# An antibody Fv against an Agrobacterium rosae IclR-ED domain-containing protein

This site asks a binder to cover nonpolar side chains without stranding the charges and backbone groups around them. On the IclR-ED domain-containing protein of Agrobacterium rosae, a hydrophobic strand lies among acidic helices and polar loops, and any polar group that loses its water needs another partner.

Target sequence: MWSTGLPSRSTGPAIIHQVKAFYIRTEGNHLCVVRSRVNRNHSCFVDVGVSVSLSHGGSAASVLQAYSEPDNPLFQDVRENGYSITRGERLRHYASISIPLFDADRTFLGALTISALSVDATNEDFFGFADLLLERFNDPGLRRGLSSGFQD

Starting Fv: VH: QVQLVQSGAEVKETGESLNISCKVSGNPFSFFWYSWVRQMPGNGLEWMGRIHPLDSEINYRPSFQGHVTISADKSTSTAYLQWRSLKASDTAMYYCARGMVAVYGPGRYGIGFNIWGQGTMVTVSS VL: EIVMTQSPLTLPVTPGAPASISCRSSQSLLHSNGLNFLDWYLQKPGQSPQLLIYLASNRASGVPDRFSGSGSGTDFTLKISRVEAEDVGVYYCMQSLGGADFGQGTRLEIK

Structure prediction before any mutation:
Amino acid sequence: MWSTGLPSRSTGPAIIHQVKAFYIRTEGNHLCVVRSRVNRNHSCFVDVGVSVSLSHGGSAASVLQAYSEPDNPLFQDVRENGYSITRGERLRHYASISIPLFDADRTFLGALTISALSVDATNEDFFGFADLLLERFNDPGLRRGLSSGFQD
Amino acid sequence: QVQLVQSGAEVKETGESLNISCKVSGNPFSFFWYSWVRQMPGNGLEWMGRIHPLDSEINYRPSFQGHVTISADKSTSTAYLQWRSLKASDTAMYYCARGMVAVYGPGRYGIGFNIWGQGTMVTVSS
Amino acid sequence: EIVMTQSPLTLPVTPGAPASISCRSSQSLLHSNGLNFLDWYLQKPGQSPQLLIYLASNRASGVPDRFSGSGSGTDFTLKISRVEAEDVGVYYCMQSLGGADFGQGTRLEIK
């Protein structure tokens, strides 16, 4: 008999717990404007309305700096890639992908971020998560406001 | 890192159909515009059109409208260029390319093609 | 559809000398957000095109600082401060304001 090292959901696709958020830049900080509901066991995530220094790193900080400091060479790769994935930069056991959002006038709005435990999600998983989240924002019935795209 | 890997060279006859592909890896597929660029032998670069895979928004250069079909498959992260009936004048190198910036919302735009496929040579003989 | 016109079409250059390529567009490429949607590409013999300059003046990652772009509206210039042997190829300007349109290309040659 074998004990399984697999997730508890043995009959379907693995469920990866995700935290989705939208951040804007306020001077040297990033501010969480909207966040998906968080399991109480994940209480270490930044709450809506809380501001955290950009110096702590992470994918959201990278995107915010890349698209608000267009001349800063440290973030050239982020601008060319069009996203940032970081692992363990802000929170040791967590990874995230962040992508920039722009308005109709091509003005930078902020960073759309998906976080998960680093061991649970590959880079390919994050690409899929980002694609699915973007589909929620593009749905005609859900085009209003950022919060409608965070409902799972 | 981000790669655009195109299908192999094709030798075809006039009137045959063709579907060439551009497999994308290393980025969120639906986030970016993907373009097709033609280069006829001895000639310059010619933009044919582009697709945004999120909602399959497609823009064609008018001279290619109705002559080729651009499409994408989100499940395989692949963009396609298709002909229903090839002409000898379709003999060319075909590149796929990705833009640098993707945007959500009505103001979609790309800046610069910073990632290019290796090209697919299509030879159409009579 | 924006007509992109490059000058010259062929540019023979002595190694180490400067080079300059002009690109003119039939319509302004200056967007209301203040950005000029003009890119420059180099296609070396036998290779895919590579991005050199985007938004008129921004050097792409890995592009040597001897390359620079300037201009606004309808008139743009690519400069190479000192031409090297590896710079041989065809240079294209491209508008990216709506769809894309390439210039005819400028073939840079070592004389």

Numbering runs sequentially along each chain. All structures and binding effects here are computed, and none is measured.

At the start, heavy CDR-H1 lies against target Y83, I99 and D131, heavy CDR-H3 spans target E80, F102 and R106, and light CDR-L2 meets target Q76 and E80. Each candidate is built on and compared with the incumbent, the best design so far.

## The heavy-chain loops

Candidate 1, heavy L54K with heavy G107Y, ranks far lower than the starting design. Heavy L54 rests against target L134, E135 and N138, while heavy G107 only grazes target D103 and A104. The variant cannot be placed reliably on the target, so losing leucine packing and crowding a glycine turn are only possible explanations.

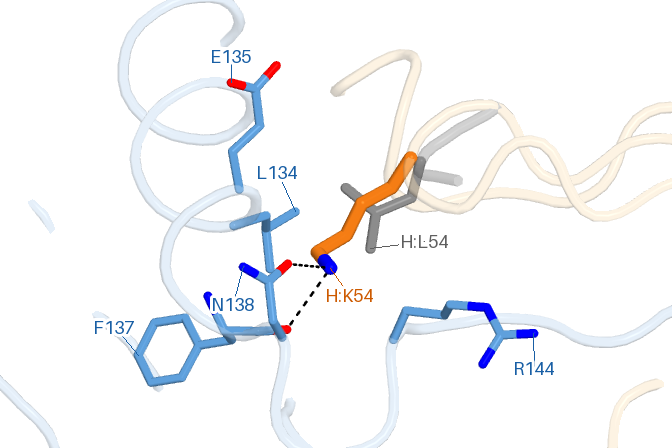
Heavy L54K near target L134, E135 and N138, with the old side chain gray, the new one orange and target residues blue. Only one of the repeated predictions is pictured each time, with dashes for its possible hydrogen bonds; some don't hold up in repeat predictions, and the text doesn't count them.

Candidate 2 pairs heavy G26R with heavy R98N and is predicted to bind much worse. In the incumbent, the heavy G26 backbone hydrogen-bonds to target Y83, and heavy R98 to the backbone of target E80 and N81. Asparagine probably lacks the reach of arginine, though no dependable complex emerges to confirm this.

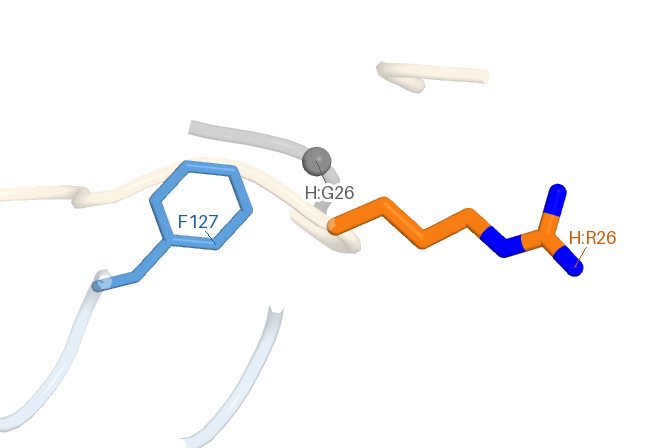
Heavy G26R beside target F127.

With heavy P28F and heavy S30K, candidate 3 is far inferior by the score. Heavy P28 nestles among target Y83, F127 and A130, and heavy S30 lies against target D131, bonding to it through the backbone. Both replacements are larger and may not fit, but their placement is uncertain.

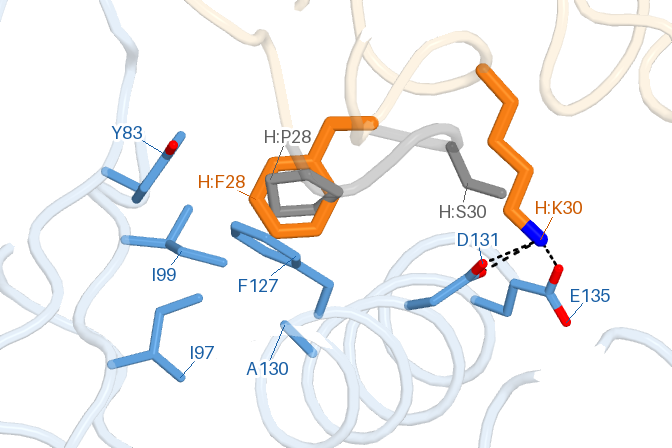
Heavy P28F and S30K among target Y83, F127, A130 and D131.

Candidate 4 introduces heavy V101I and heavy Y104P, and is predicted to bind better. Heavy I101 keeps the contact with target F102 and adds packing and a backbone hydrogen bond to target Y67. Heavy P104 gives up the tyrosine's contacts with target L101, L134 and F137 and only skims the area around target F102 and F108. Elsewhere, heavy S30 gains a hydrogen bond to target D131, and heavy P106 leaves target A104. Fuller nonpolar contact and a stiffer loop may outweigh the losses. Both substitutions enter the incumbent.

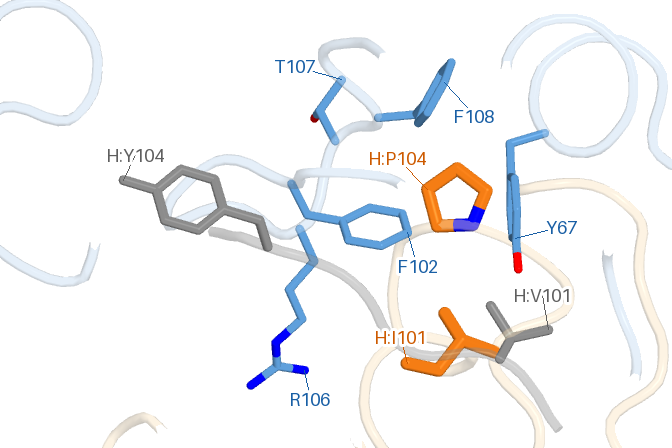
Heavy Y104P and V101I near target Y67, F102 and F108, with the old binder laid onto the new pose.

## The edges of the site and the base of heavy CDR-H3

Heavy L54I and light A60D make candidate 5, which ranks far lower. No reliable binding geometry is found. Heavy L54 contacts target L134, E135 and N138, where a differently branched side chain may fit poorly. Light A60 sits at the fringe of target Q76 and E80, so aspartate could also bring charge repulsion.

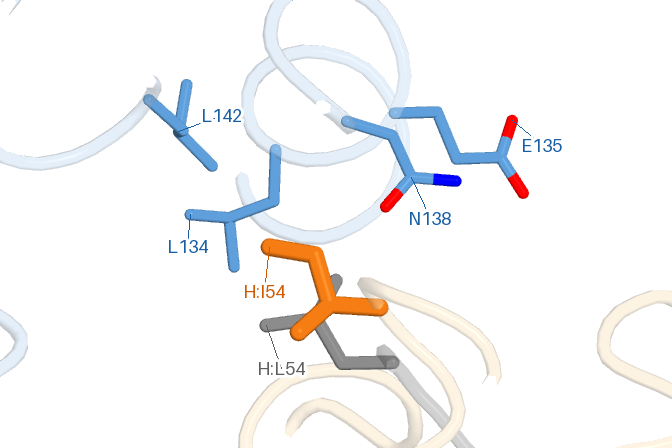
Heavy L54I beside target L134, E135 and N138.

In candidate 6, heavy G26M with heavy Y109V, the modelled interaction gets much weaker. Methionine reaches target F127, but the glycine's backbone bond to target Y83 disappears, as does the packing of heavy N27 on target Y83 and heavy P28 on target A130. Valine also drops the tyrosine's hydrogen bond and packing with target R106. The new contact seems to come at the cost of CDR-H1's seating.

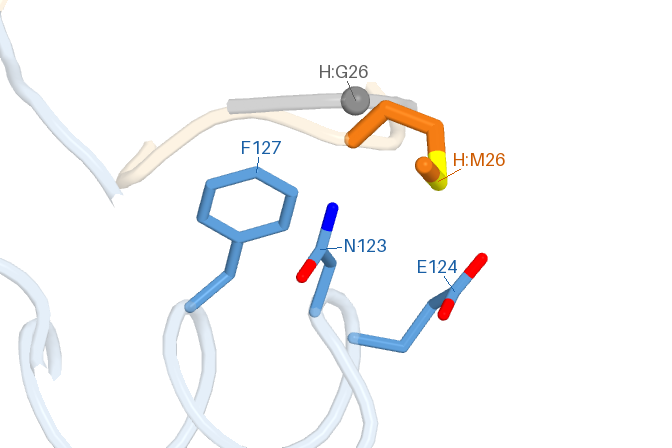
Heavy G26M near target N123, E124 and F127.

Candidate 7 combines heavy R98S with light Y54N, a pair predicted to be very harmful. Light Y54 makes only glancing contact with target Q76 and E80 in the incumbent, whereas heavy R98 bonds to the backbone of target E80 and N81. Shortening the arginine is again a plausible cause, although the new contacts cannot be established.

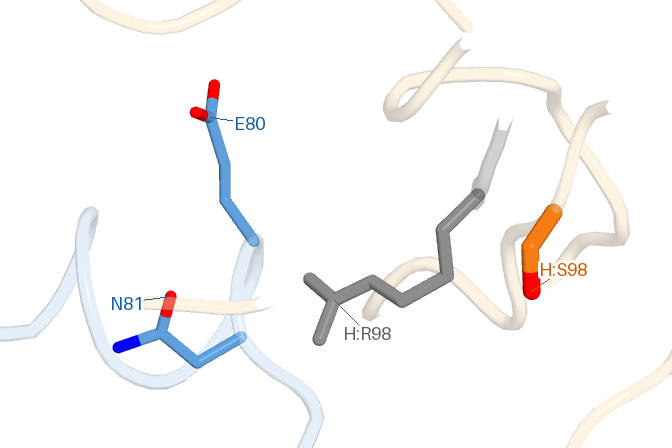
Heavy R98S beside target E80 and N81.

Candidate 8, carrying heavy F29I and heavy N114Q, is predicted to bind far worse, and its orientation is unresolved. Heavy F29 bonds to target D131 through its backbone, so its ring may serve to shape the loop. Heavy N114 bonds to the target E80 backbone, a geometry that the longer glutamine could spoil.

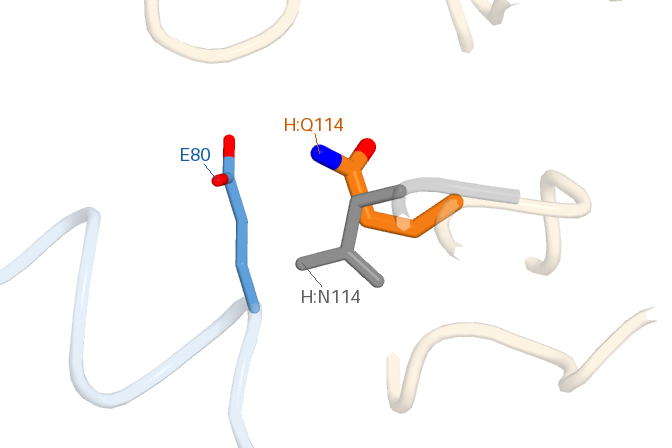
Heavy N114Q beside target E80.

Heavy P28M and heavy F32L leave candidate 9 far inferior by the score. The proline lies against target Y83, F127 and A130, and the phenylalanine against target N81 and G82. Replacing rings with flexible chains may loosen CDR-H1, but there is no trustworthy complex to inspect. Candidate 4 remains the incumbent.

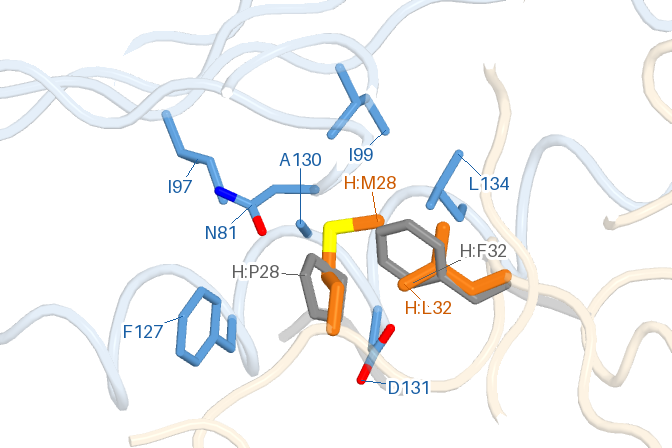
Heavy P28M and F32L among target N81, I99, F127 and A130.

## Light CDR-L2 and the body of heavy CDR-H3

Candidate 10 brings heavy G110S and light N58R, and ranks higher. Neither original residue holds a steady contact with the target, nor does heavy S110. Light R58, however, forms a salt bridge with target D71 and a hydrogen bond to the target P70 backbone, despite the nearby positive charge of target R79. Light Y54 gains a hydrogen bond to target E80, while heavy Y109 loses its packing on target R106. The arginine offers the more visible explanation, but the serine's share is unknown. Both are carried forward.

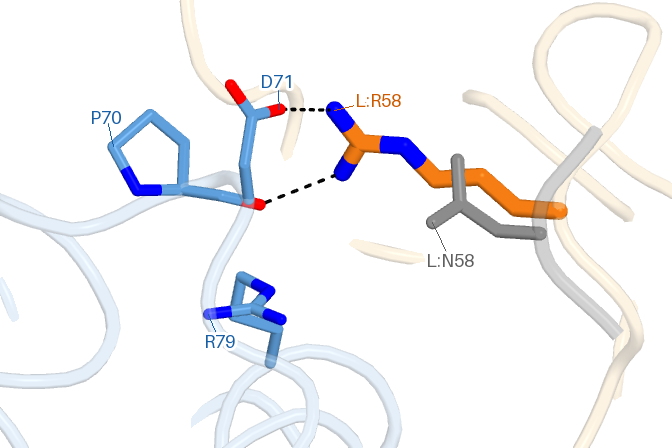
Light N58R with target P70, D71 and R79.

With heavy M100F and heavy Y109Q in candidate 11, the modelled interaction gets stronger. Phenylalanine lies against target E80 as methionine does, and glutamine packs on target R106, which the tyrosine no longer holds. Packing also appears between heavy I101 and target Y67, heavy V103 and target P70, and heavy P104 and target F102. This suggests that CDR-H3 settles more closely as a whole, and the candidate becomes the incumbent.

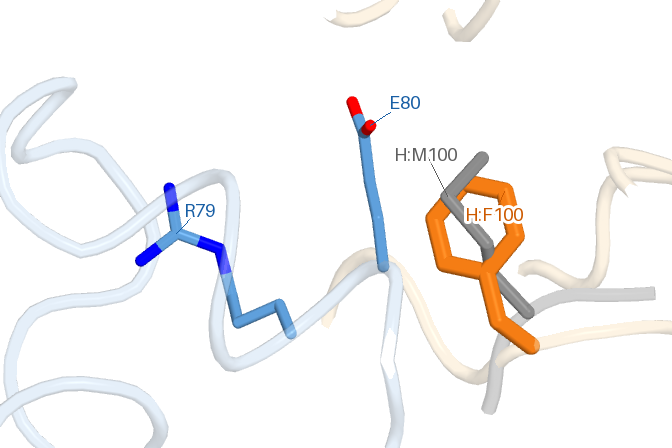
Heavy M100F beside target R79 and E80.

## Heavy CDR-H1 together with CDR-H3

Candidate 12 joins heavy F29Q to the reversion heavy I101V and is predicted to bind much worse. Glutamine keeps the backbone bond to target D131, while valine keeps target F102 but loses target Y67. The binder shifts: heavy S30 gains packing on target D131, but heavy F32 leaves target Y83, light Y54 stops packing on target Q76, and heavy G107 loses its backbone bond to target D105. As in candidate 4, isoleucine looks preferable at heavy 101, though neither comparison isolates it.

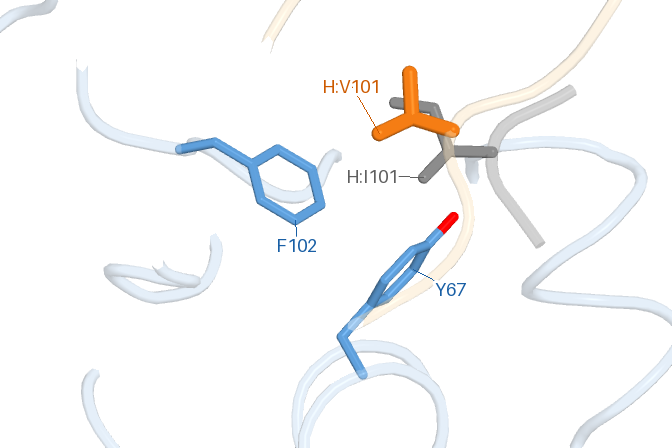
Heavy I101V with target Y67 and F102.

Candidate 13, heavy G26N with heavy P106G, ranks far lower. Asparagine retains the backbone bond to target Y83 and touches target F127, yet heavy N27 and P28 lose the same packing as in candidate 6. Heavy G106 lacks the proline's faint contact with target D105 and T107, and the bond from heavy G107 to target D105 goes, although heavy R108 now meets target R106. A displaced CDR-H1 or a looser CDR-H3 tip could be responsible.

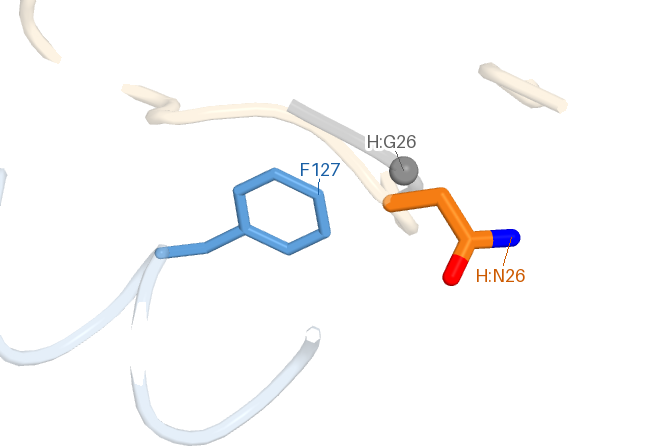
Heavy G26N beside target F127.

## The periphery of both chains

Light R59S and light G99R, in candidate 14, are predicted to be harmless, with no clear gain. Light 59 bonds to target Q76 through its backbone, which serine does too. Light R99 just brushes target F150, where glycine has no stable contact. The links from heavy F32 to target N81 and heavy G107 to target D105 lapse, as does light Y54 packing on target Q76, without evident cost. The incumbent stays.

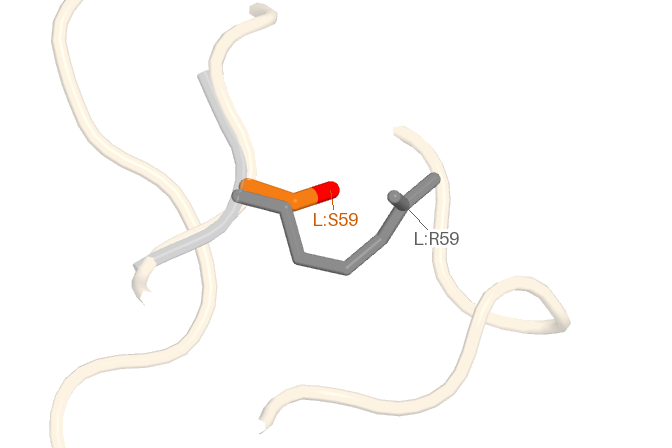
Light R59S, with no target residue close enough to draw.

Candidate 15 has heavy N59H and heavy R108Y, and ranks about level with the incumbent. Heavy 59 makes no lasting target contact in either form. The tyrosine adds packing on target R106 that the arginine lacks, and heavy F31 gains target G82, but heavy P28 and F31 lose target I99 and heavy F32 loses target Y83. Gains and losses may cancel, and neither substitution is kept.

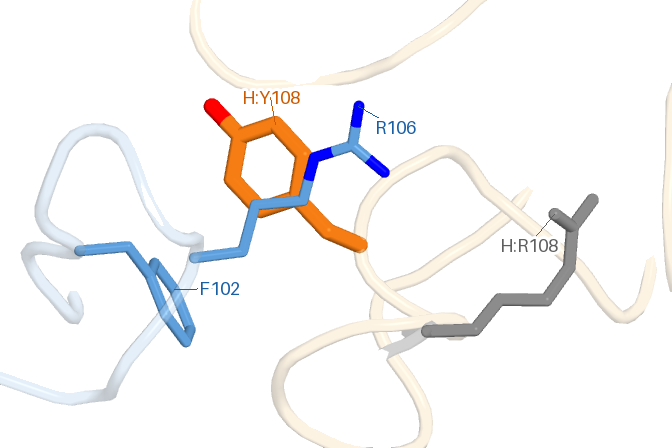
Heavy R108Y near target F102 and R106, with the old binder laid onto the new pose.

## The heavy CDR-H3 stem and CDR-H1

Candidate 16, heavy F100L with heavy F113N, is predicted to bind far worse. Leucine still touches target E80, and heavy 113 has no steady target contact before or after. The losses lie elsewhere: heavy F32 leaves target Y83, heavy I101 leaves target Y67, and heavy V103 leaves target P70. One or both aromatic rings may therefore brace the loops from within.

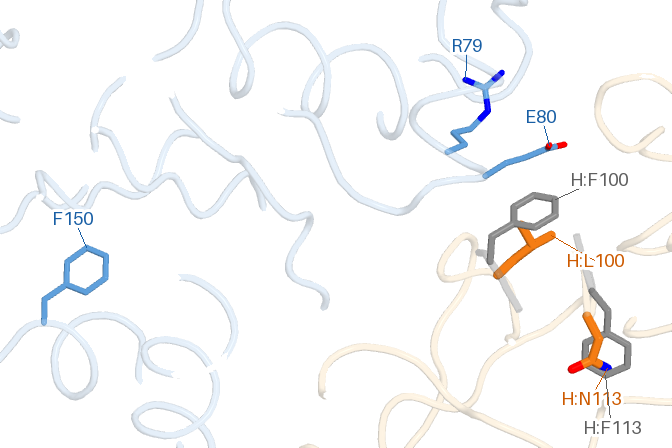
Heavy F100L and F113N with target R79, E80 and F150.

Heavy P28S and heavy F100P, in candidate 17, are predicted to be strongly harmful, and no credible docked arrangement results. Serine removes the ring that fits among target Y83, I99, F127 and A130. Proline replaces the side chain covering target E80 and may distort the CDR-H3 backbone. Either could explain the result.

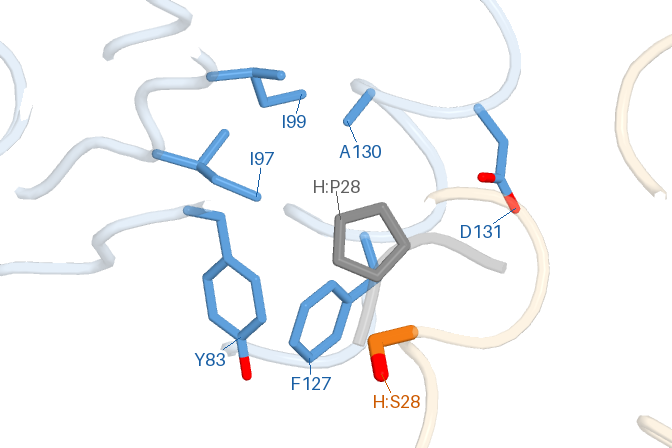
Heavy P28S among target Y83, I99, F127 and A130.

## The whole interface

The best design is candidate 11, which ranks far higher than the start and has a confidently predicted interface. It carries heavy M100F, V101I, Y104P, Y109Q and G110S, with light N58R.

Final Fv: VH: QVQLVQSGAEVKETGESLNISCKVSGNPFSFFWYSWVRQMPGNGLEWMGRIHPLDSEINYRPSFQGHVTISADKSTSTAYLQWRSLKASDTAMYYCARGFIAVPGPGRQSIGFNIWGQGTMVTVSS VL: EIVMTQSPLTLPVTPGAPASISCRSSQSLLHSNGLNFLDWYLQKPGQSPQLLIYLASRRASGVPDRFSGSGSGTDFTLKISRVEAEDVGVYYCMQSLGGADFGQGTRLEIK

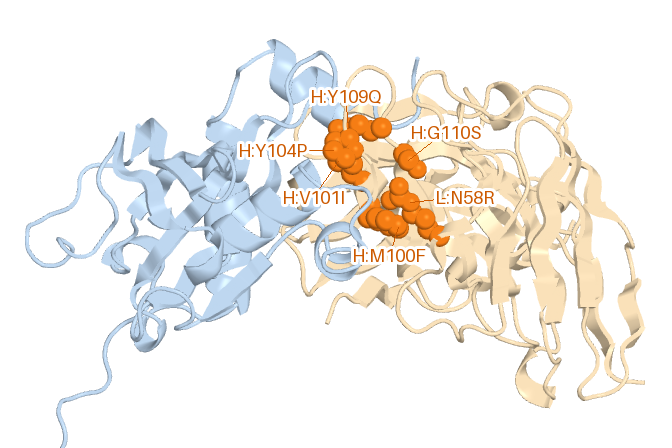
The final complex, with the target pale blue, the binder pale orange and side chains that differ from the start as orange spheres.

Because substitutions come in pairs, preferences at single positions are inferences. The predictions favor leaving heavy CDR-H1 intact: glycine at 26, a compact proline at 28 against target Y83 and F127, phenylalanine at 29, and a small hydrogen-bonding serine at 30 beside target D131. Heavy F31 covers target I99, P100 and L134, and heavy F32 covers target N81 to Y83. Nearby, heavy L54 meets target L134 and heavy K74 pairs with target E135.

In heavy CDR-H3, they favor R98 and N114 as partners for the target backbone around E80, an aromatic ring at 100, and nonpolar I101, V103 and P104 over target Y67, P70, F102 and F108. The loop tip bonds backbone to backbone with target D105 and R106, with heavy Q109 alongside. On the light chain, they favor a long positive side chain at 58 for target D71, and the hydroxyls of Y54 and S61 near target D77 and E80.

The changes to avoid, by these predictions, are adding a side chain at heavy 26, replacing heavy P28, F29 or L54, shortening heavy R98, and stripping aromatic rings from the CDR-H3 stem. Heavy 59 and 108 and light 59 and 99 appear tolerant. Above all, the predictions favor new contacts that leave the existing loops seated.